# Side-chain changes in a minibinder against a Bacillaceae acetyltransferase

The site on this Bacillaceae acetyltransferase posed two chemical problems at once. Its strands and loops carried a cluster of carboxylates, which are costly to take out of water, while the neighbouring helices displayed aromatic and aliphatic side chains among polar ones. An 88-residue helical minibinder had to accommodate both surfaces.

Target sequence: MDLLFTSKRLGFRLLTKEDIDACEQFWGNEEVMKYCGGSTSSALLPQVIDFYQQCQEDFGLSVYGVIDLATNQVIGAAGFNMEDSVDQAELIFHFSKPNWNKGYATEAGIACLTFAKEQGNIQKINASASIANKASLDVLGKIGFQYMGIKYFEDTEQEEAYFVFVL

Starting binder sequence: MARLSPEEVRKVARLAYFYFRRSPAGRAALRFIVKWAERNGGMSAETLVEELDALAEDSGKPEYVKEKLRRYVTDPEYREEALAELNQ

The predicted pose of the binder on its target:
Amino acid sequence: MDLLFTSKRLGFRLLTKEDIDACEQFWGNEEVMKYCGGSTSSALLPQVIDFYQQCQEDFGLSVYGVIDLATNQVIGAAGFNMEDSVDQAELIFHFSKPNWNKGYATEAGIACLTFAKEQGNIQKINASASIANKASLDVLGKIGFQYMGIKYFEDTEQEEAYFVFVL
Amino acid sequence: MARLSPEEVRKVARLAYFYFRRSPAGRAALRFIVKWAERNGGMSAETLVEELDALAEDSGKPEYVKEKLRRYVTDPEYREEALAELNQ
């Protein structure tokens, strides 16, 4: 699968069903998905992959597999959850545990925002993270998101810091 | 049980997204439900309840969430009140 865009260390492409084993290490991992309502079962991963392929076709933006350019391994996912509108999107990122604490989430977030700006369809990007998820909050700050306050979200049953980035 | 139009299915799915915001599988399932209803001129309330129940169960959602999802399908007044609150 061809890369859509790159950063210094990372490549970004649509996930395919050949990537299911890698997806088990982030979307299928309870610790990685701790603040997101839990992991996705293996049986549902093909459907998730098809969904994000369709989002790319429908919106020109989606959630992408993150490739370590040095190893050619899929190490996570990063990109945008889209509503039924291209005017608003939510930045998300999840990396397999061995790939934490290497600056990858910050690098991926910046690369994703740059790609979204080049597409020209989106004016505002949202993001949120549990107030307990210090690593994700630090990443959002380093990317340059503007802190907007705290909201309670019923789906994850937690308070989350809410952020906006204007493109 | 009654049949929901594609528009009614979209409304239910919009409310359901609130409970699956962080779930890749949940977002995928809701999108496929909406697309299916568009292609088929709607969906029976019974089928939509079964799909949402299964999704909530697979996602570990508590019983009160399952009950809210069922009501979004079966009670148009409850659905419209919830949509009005979501748009605030």

All structures here were predicted by computer, and the outcomes came from scoring their interfaces, not from measurement. Each mutant was built on the current lead and compared with it, beginning with the starting design.

## p.Arg22Asp

The first change reversed a charge in the loop after binder helix 1. Arg22 had formed salt bridges with target Glu90 and Glu160, hydrogen-bonded to Ser128 and Asp155, and lain against Cys36 and Thr156.

The mutant was far inferior by the score and was dropped. It could not be placed reliably on the target, so its contacts were unknown. A short, negative side chain probably both lost the salt bridges and repelled the acidic cluster.

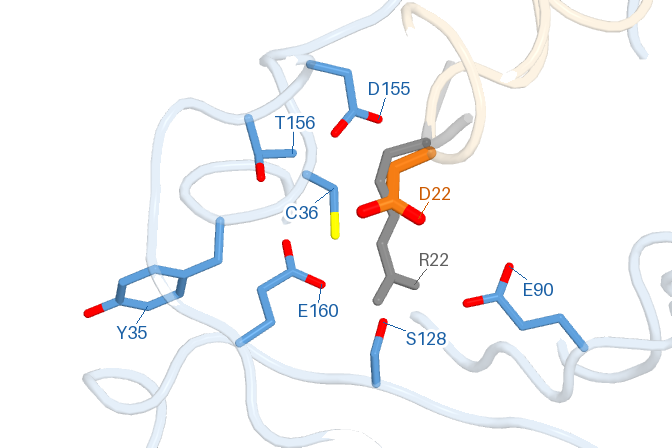
The p.Arg22Asp change, with the old side chain in gray, the new one in orange, and target residues including Glu90, Ser128 and Glu160 in blue. The close-ups each come from a single predicted structure, whose polar contacts are dashed; the text counts only contacts that most of the models share.

## p.Phe18Leu and p.Arg27Lys

In binder helix 1, Phe18 had rested on target Glu154. In helix 2, Arg27 had contacted target Phe51 and Asn81 and hydrogen-bonded to the Met82 backbone.

With leucine and lysine in their places, the modelled interaction got weaker, and neither was kept. Leu18 made a main-chain hydrogen bond with target Asp155, while Lys27 retained the packing but hydrogen-bonded to target Asn81 instead of Met82. Binder Arg21 gained a salt bridge to target Glu90. The lost contacts may have outweighed these gains, although the two changes could not be judged separately.

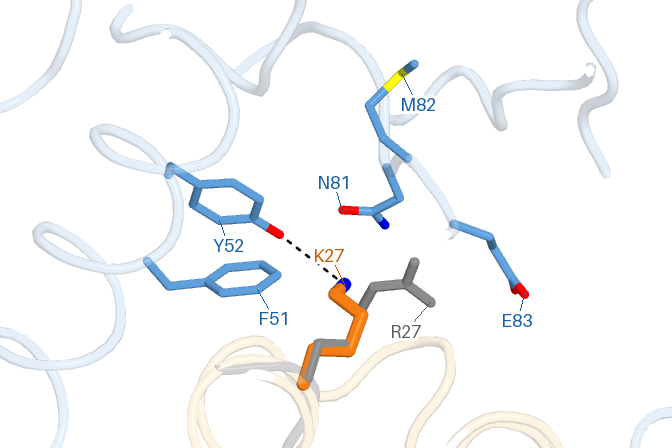
The p.Arg27Lys change beside target Phe51, Asn81 and Met82.

## p.Pro24Trp, p.Ala28Trp and p.Tyr64Arg

Two small residues of binder helix 2 became tryptophans: Pro24, which had touched target Trp27 and Val48, and Ala28, which had touched target Gln47 and Phe51. Arginine replaced Tyr64 in helix 4, which had only grazed target Glu154.

This combination proved inferior by the score and was set aside. Trp24 lay against target Val48, Phe51 and Tyr52, Trp28 met target Phe51 and Gln54, and Arg64 paired with target Glu154. The binder also shifted, its Arg22 losing hydrogen bonds to target Ser128 as its Arg21 gained one. The bulky rings may have prevented helix 2 from seating as before.

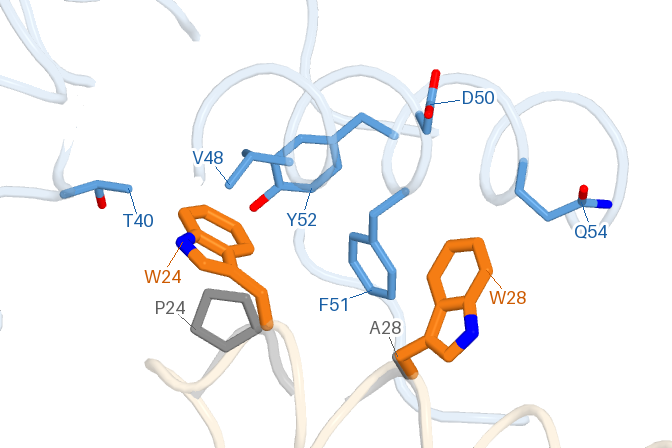
The p.Pro24Trp and p.Ala28Trp changes near target Val48, Phe51, Tyr52 and Gln54, with the old binder laid onto the new pose.

## p.Arg21His and p.Ala28Val

Arg21, in the binder loop, had formed salt bridges with target Asp155 and Glu160, hydrogen-bonded to Thr156 and leaned on Phe153. It became histidine, while binder Ala28, against target Gln47 and Phe51, became valine.

The modelled interaction became much weaker, and the current lead stood. No dependable bound arrangement emerged. Histidine is shorter than arginine and mostly neutral, so lost charge pairing was a plausible cause, though crowding by valine could have contributed.

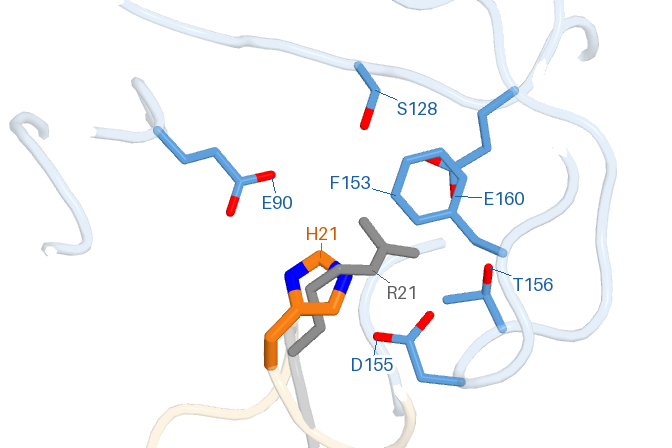
The p.Arg21His change among target Phe153, Asp155, Thr156 and Glu160.

## p.Pro24Tyr, p.Arg27His and p.Tyr64Lys

This mutant altered binder Pro24, which had sat on target Trp27 and Val48, and binder Arg27, which had reached target Phe51, Asn81 and Met82. It also replaced binder Tyr64, at the fringe of target Glu154.

By the score it was inferior, and it went no further. Its placement was too uncertain for contacts to explain the result.

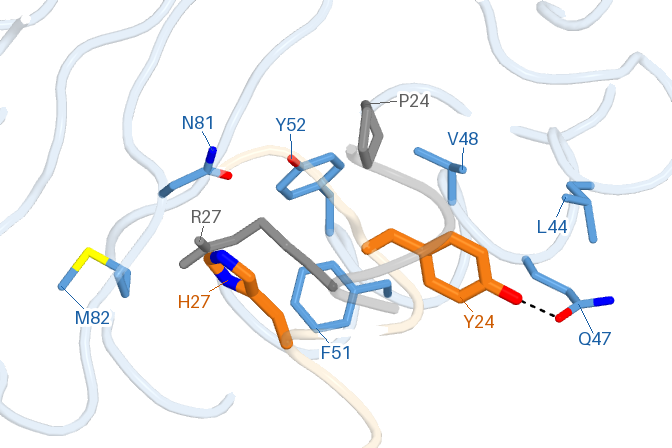
The p.Pro24Tyr and p.Arg27His changes with target Val48, Phe51, Asn81 and Met82.

## p.Arg31Tyr

Tyrosine replaced Arg31 in binder helix 2. The arginine had stretched across target Phe51 and Phe59 and formed a salt bridge with target Asp58.

The modelled interaction got much stronger, and this mutant became the current lead. Tyr31 packed against target Phe51 and Gln54 and hydrogen-bonded to target Asp58. Elsewhere, binder Pro24 reached target Met33, binder Ala28 reached target Val48, and binder Lys68 paired with target Glu154. Tyrosine probably suited this mixed surface because its ring could cover an aromatic neighbour while its hydroxyl still satisfied the carboxylate.

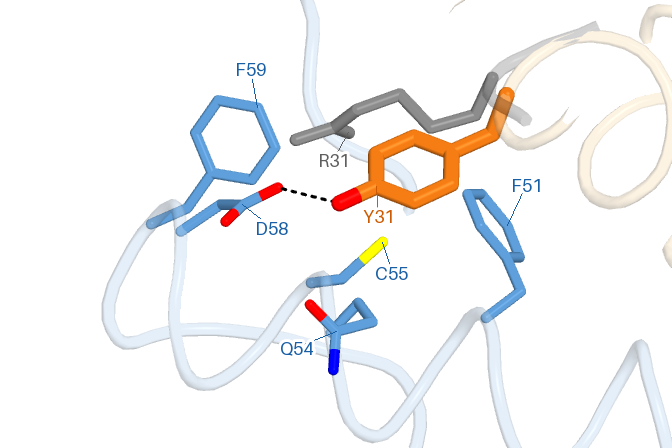
The p.Arg31Tyr change next to target Phe51, Gln54, Asp58 and Phe59.

## p.Phe18Ile, p.Arg22Lys and p.Asp58Ile

In the current lead, binder Phe18 only brushed target Asp155, while binder Arg22 still bridged to target Glu90 and Glu160. The binder's own Asp58, in helix 3, had no consistent partner.

The triple mutant was superior by the score, and all three changes were carried forward. Ile18 rested on target Glu154 and made a main-chain hydrogen bond with Asp155. Lys22 kept the salt bridge to target Glu90 but not that to Glu160, and Ile58 added a nonpolar contact with target Leu44. Binder Arg21 gained bonds to target Glu90 and Ser128, while binder Lys68 lost its salt bridge. Added packing with the loop's charge preserved may explain the gain, but no change earned the credit alone.

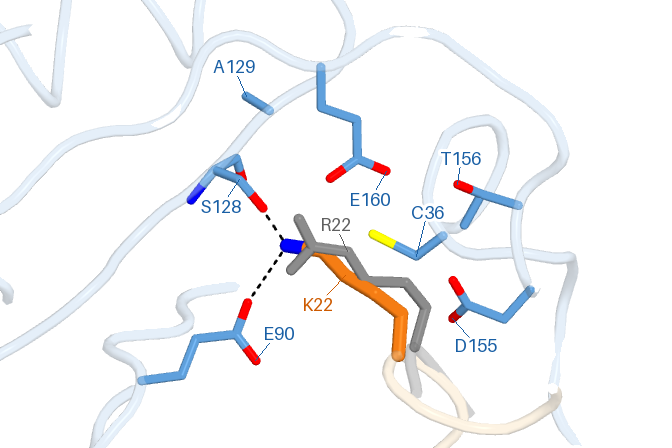
The p.Arg22Lys change amid target Cys36, Glu90, Ser128 and Glu160.

## p.Phe20Leu, p.Arg21Gly and p.Lys22Leu

Three consecutive binder residues changed. Phe20, in helix 1, had skimmed target Asp155; Arg21 had paired with target Glu90, Asp155 and Glu160; and Lys22 had shared target Glu90.

A much weaker modelled interaction left the current lead in place. Leu20 and Gly21 held no lasting contacts, and Leu22 made only faint ones. Binder Ile18 also lost its hold on target Glu154 and Asp155. Removing both positive charges likely left the acidic cluster poorly compensated, and glycine may have loosened the loop.

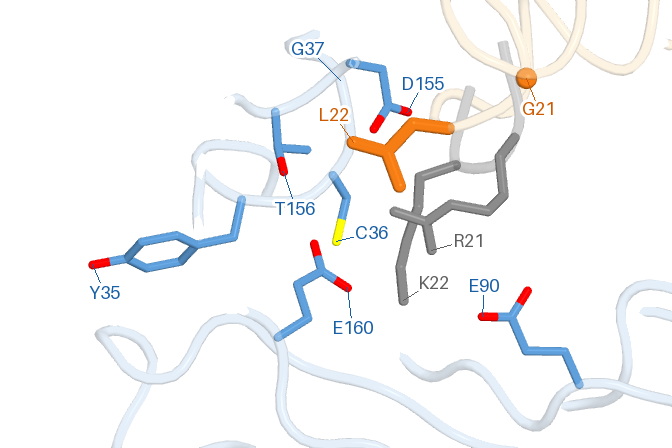
The p.Lys22Leu and p.Arg21Gly changes with target Cys36, Glu90, Asp155 and Glu160.

## p.Tyr17Leu and p.Ser59Leu

Leucines replaced binder Tyr17 in helix 1 and Ser59 in helix 3, neither of which had engaged the target consistently.

The modelled interaction grew stronger, making this mutant the current lead. Leu17 remained out of contact, Leu59 just reached target Leu44, and binder Arg27 lost its hydrogen bond to target Met82. These contacts did not explain the gain. Leucine's preference for helices was one possible contribution.

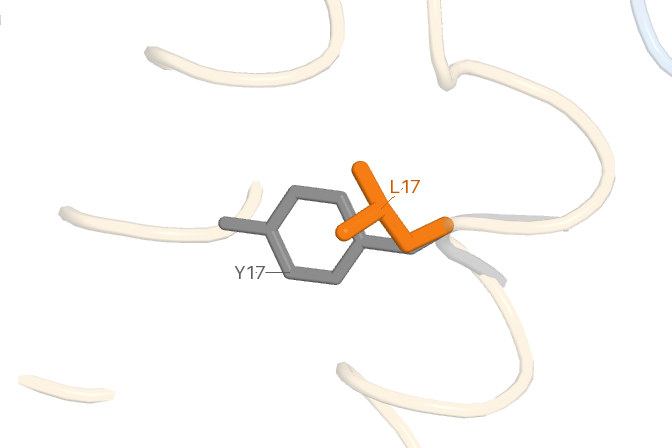
The p.Tyr17Leu change, with no target residue close enough to be drawn.

## p.Arg21Ile and p.Ala28Phe

Binder Arg21 had joined target Glu90, Asp155 and Glu160 through salt bridges, and Ser128 and Thr156 through hydrogen bonds. Binder Ala28 had nestled against target Gln47, Val48 and Phe51.

With isoleucine and phenylalanine there, the mutant was far inferior by the score and was discarded. Ile21 kept the packing against target Phe153 and Asp155 and the backbone hydrogen bond, but none of the side-chain polar bonds. Phe28 touched the same residues as alanine had, while binder Ala25 lost target Leu44 and binder Phe32 lost target Gln47 and Asp50. Packing alone apparently could not replace the arginine, and the larger ring may have lifted its neighbours away.

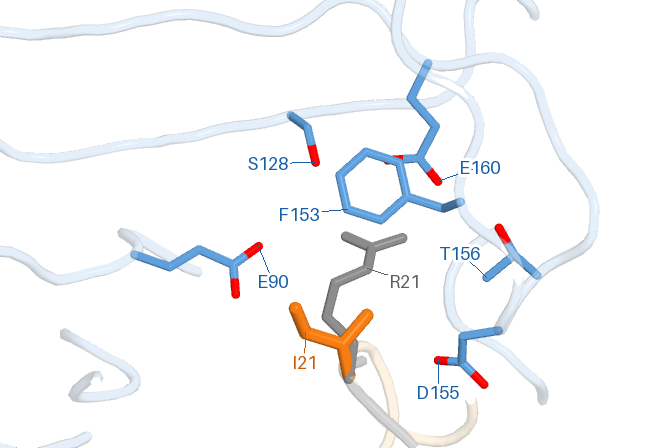
The p.Arg21Ile change facing target Glu90, Phe153, Asp155 and Glu160.

## p.Tyr19Phe

This change removed the hydroxyl from Tyr19 in binder helix 1, which had lain against target Glu154.

The mutant was about level by the score and was not adopted. Phe19 kept the same contact, and binder Arg14 picked up one with target Asp84. The hydroxyl therefore seemed dispensable in this background.

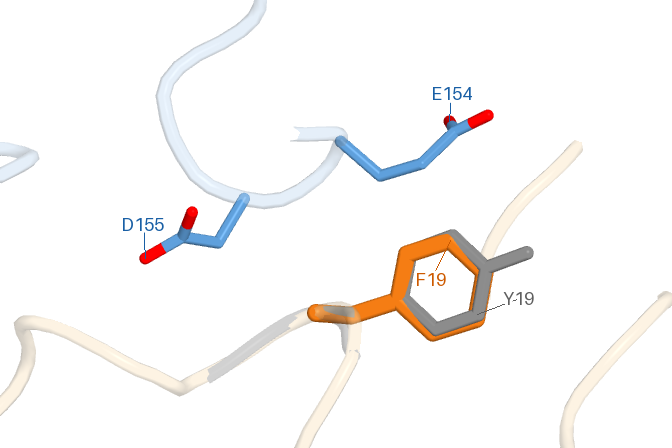
The p.Tyr19Phe change beside target Glu154 and Asp155.

## p.Pro62Asn

Asparagine replaced Pro62, a binder loop residue that had made only glancing contact with target Glu157.

The modelled interaction was essentially unchanged, so proline stayed. Asn62 found no regular partner, suggesting that this position contributed little to the interface.

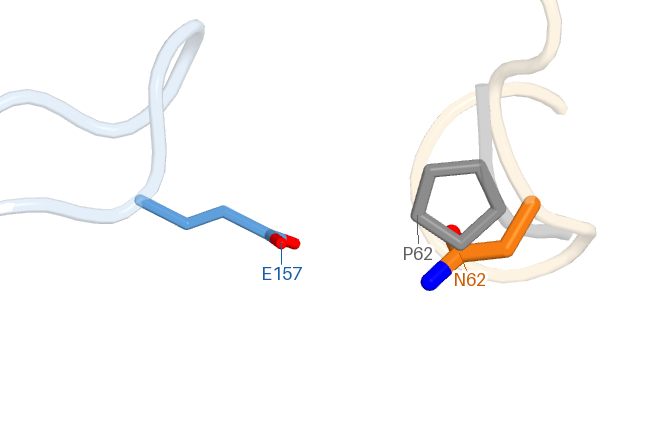
The p.Pro62Asn change near target Glu157.

## p.Tyr64Glu

Tyr64 in binder helix 4, which had lightly touched target Glu154 and Glu157, became glutamate.

The score hardly distinguished this mutant from the current lead, which was retained. Glu64 made no persistent contact, and could probably stay in water, clear of the target's like charges.

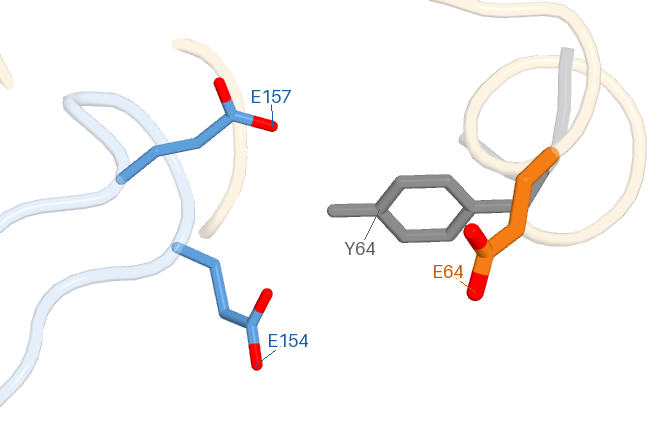
The p.Tyr64Glu change with target Glu154 and Glu157.

## p.Ser44Pro and p.Tyr64Arg

Here the same lightly engaged binder Tyr64 became arginine, and proline replaced Ser44, a binder loop residue without a stable target contact.

The modelled interaction stayed about as strong, and neither change was kept. Arg64 formed a salt bridge with target Glu157, while Pro44 remained unengaged. An ion pair at the rim may have repaid little more than the cost of displacing water.

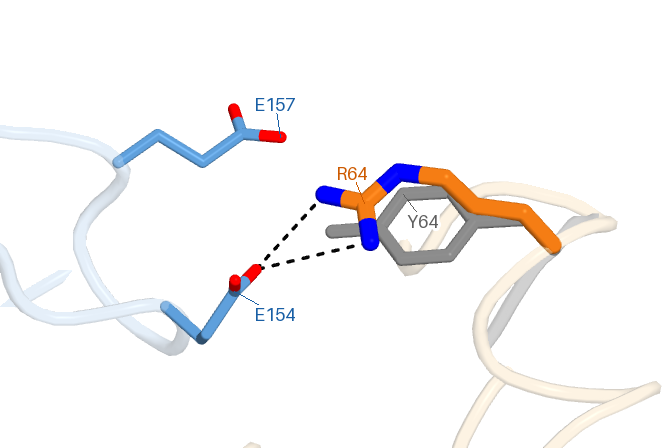
The p.Tyr64Arg change alongside target Glu154 and Glu157.

## p.Ile18Asn, p.Tyr19Asn and p.Lys22Leu

Binder Ile18 and Tyr19 had both covered target Glu154. Binder Lys22 had paired with target Glu90, hydrogen-bonded to Ser128 and Asp155, and lain along Cys36 and Thr156.

Together these changes weakened the modelled interaction, and none was retained. Asn18 hydrogen-bonded to target Glu83 and Lys151 instead, while Asn19 and Leu22 made only marginal contacts. Binder Arg21 lost its salt bridge to target Asp155 and its hydrogen bond to Thr156. Losing a charge along with the adjacent packing probably unsettled the loop.

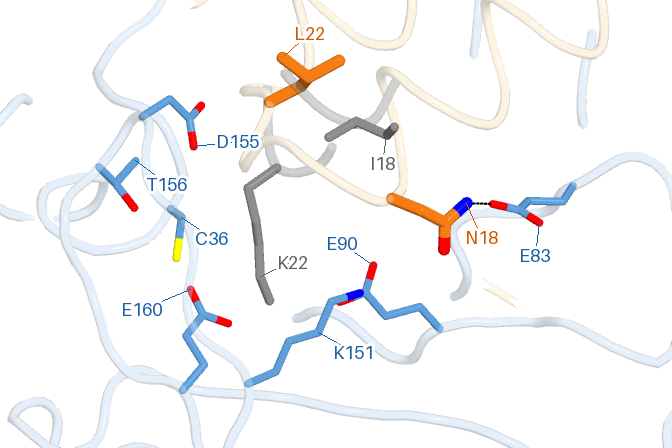
The p.Lys22Leu and p.Ile18Asn changes with target Cys36, Glu83, Glu90 and Lys151.

## p.Tyr19Phe and p.Glu81Arg

Phenylalanine again replaced binder Tyr19, against target Glu154, this time with a charge reversal at Glu81 in binder helix 5, which had lacked a target partner.

No appreciable difference in the score followed, and the current lead remained. Phe19 preserved the packing and Arg81 stayed unengaged. Positive charge away from the interface seemed to offer little.

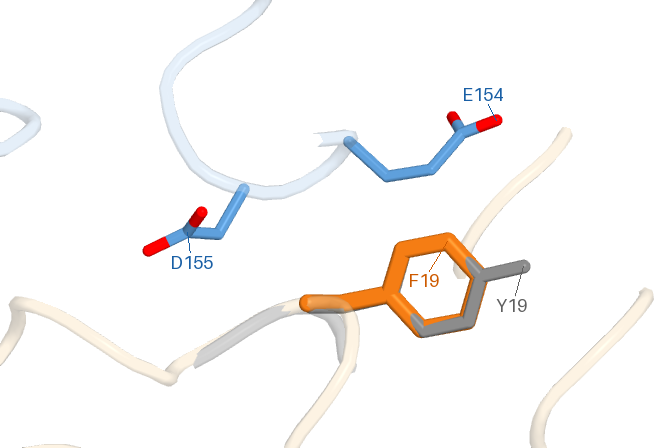
The p.Tyr19Phe change of this double mutant, near target Glu154 and Asp155.

## p.Leu59Ile

Leu59 in binder helix 3, which had just reached target Leu44, was exchanged for its isomer.

The two designs were comparable by the score, and leucine was kept. Ile59 had no sustained contact, so the light touch on target Leu44 had probably mattered little.

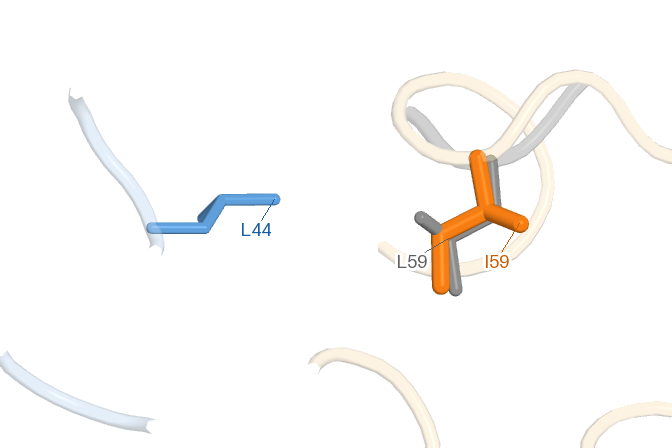
The p.Leu59Ile change near target Leu44.

## The resulting design and what the predictions favored

The best design overall carried p.Tyr17Leu, p.Phe18Ile, p.Arg22Lys, p.Arg31Tyr, p.Asp58Ile and p.Ser59Leu. It was far superior to the start by the score, and its interface was predicted with confidence.

Final binder sequence: MARLSPEEVRKVARLALIYFRKSPAGRAALYFIVKWAERNGGMSAETLVEELDALAEILGKPEYVKEKLRRYVTDPEYREEALAELNQ

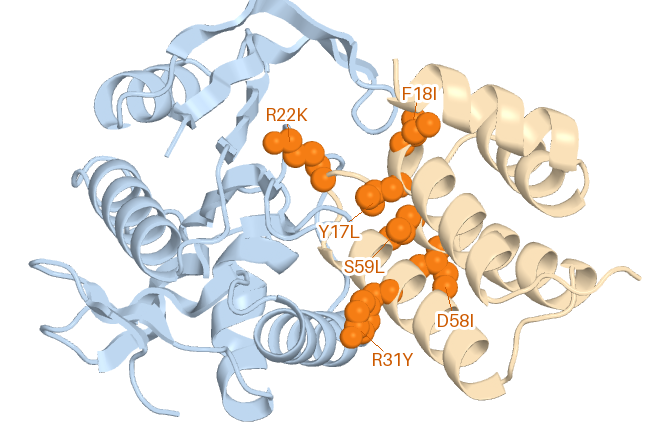
The whole final complex, with the target in pale blue, the binder in pale orange, and side chains that differ from the start as orange spheres.

At the acidic cluster of target Glu90, Asp155 and Glu160, the predictions favored long, positive side chains in the binder loop: arginine at 21 and lysine or arginine at 22. Every mutant lacking either charge fared worse, although only p.Arg22Asp tested this alone. Just before the loop, isoleucine at binder position 18 and an aromatic ring at 19 covered target Glu154.

On the helical surface around target Phe51, the clearest preference was for tyrosine at binder position 31, combining ring packing with a hydrogen bond to target Asp58. Binder Pro24, Ala25, Arg27, Ala28 and Phe32 completed that face. Aliphatic residues at binder positions 17, 58 and 59 accompanied gains, but their individual roles remained unresolved.

The predictions argued against acidic or uncharged residues at binder positions 21 and 22. More tentatively, since these changes never came alone, they disfavored enlarging positions 24 and 28 or replacing Arg27. Altering charges at peripheral binder positions 64 and 81 brought no predicted benefit, so positive charge appeared most useful where it reached directly into the acidic cluster.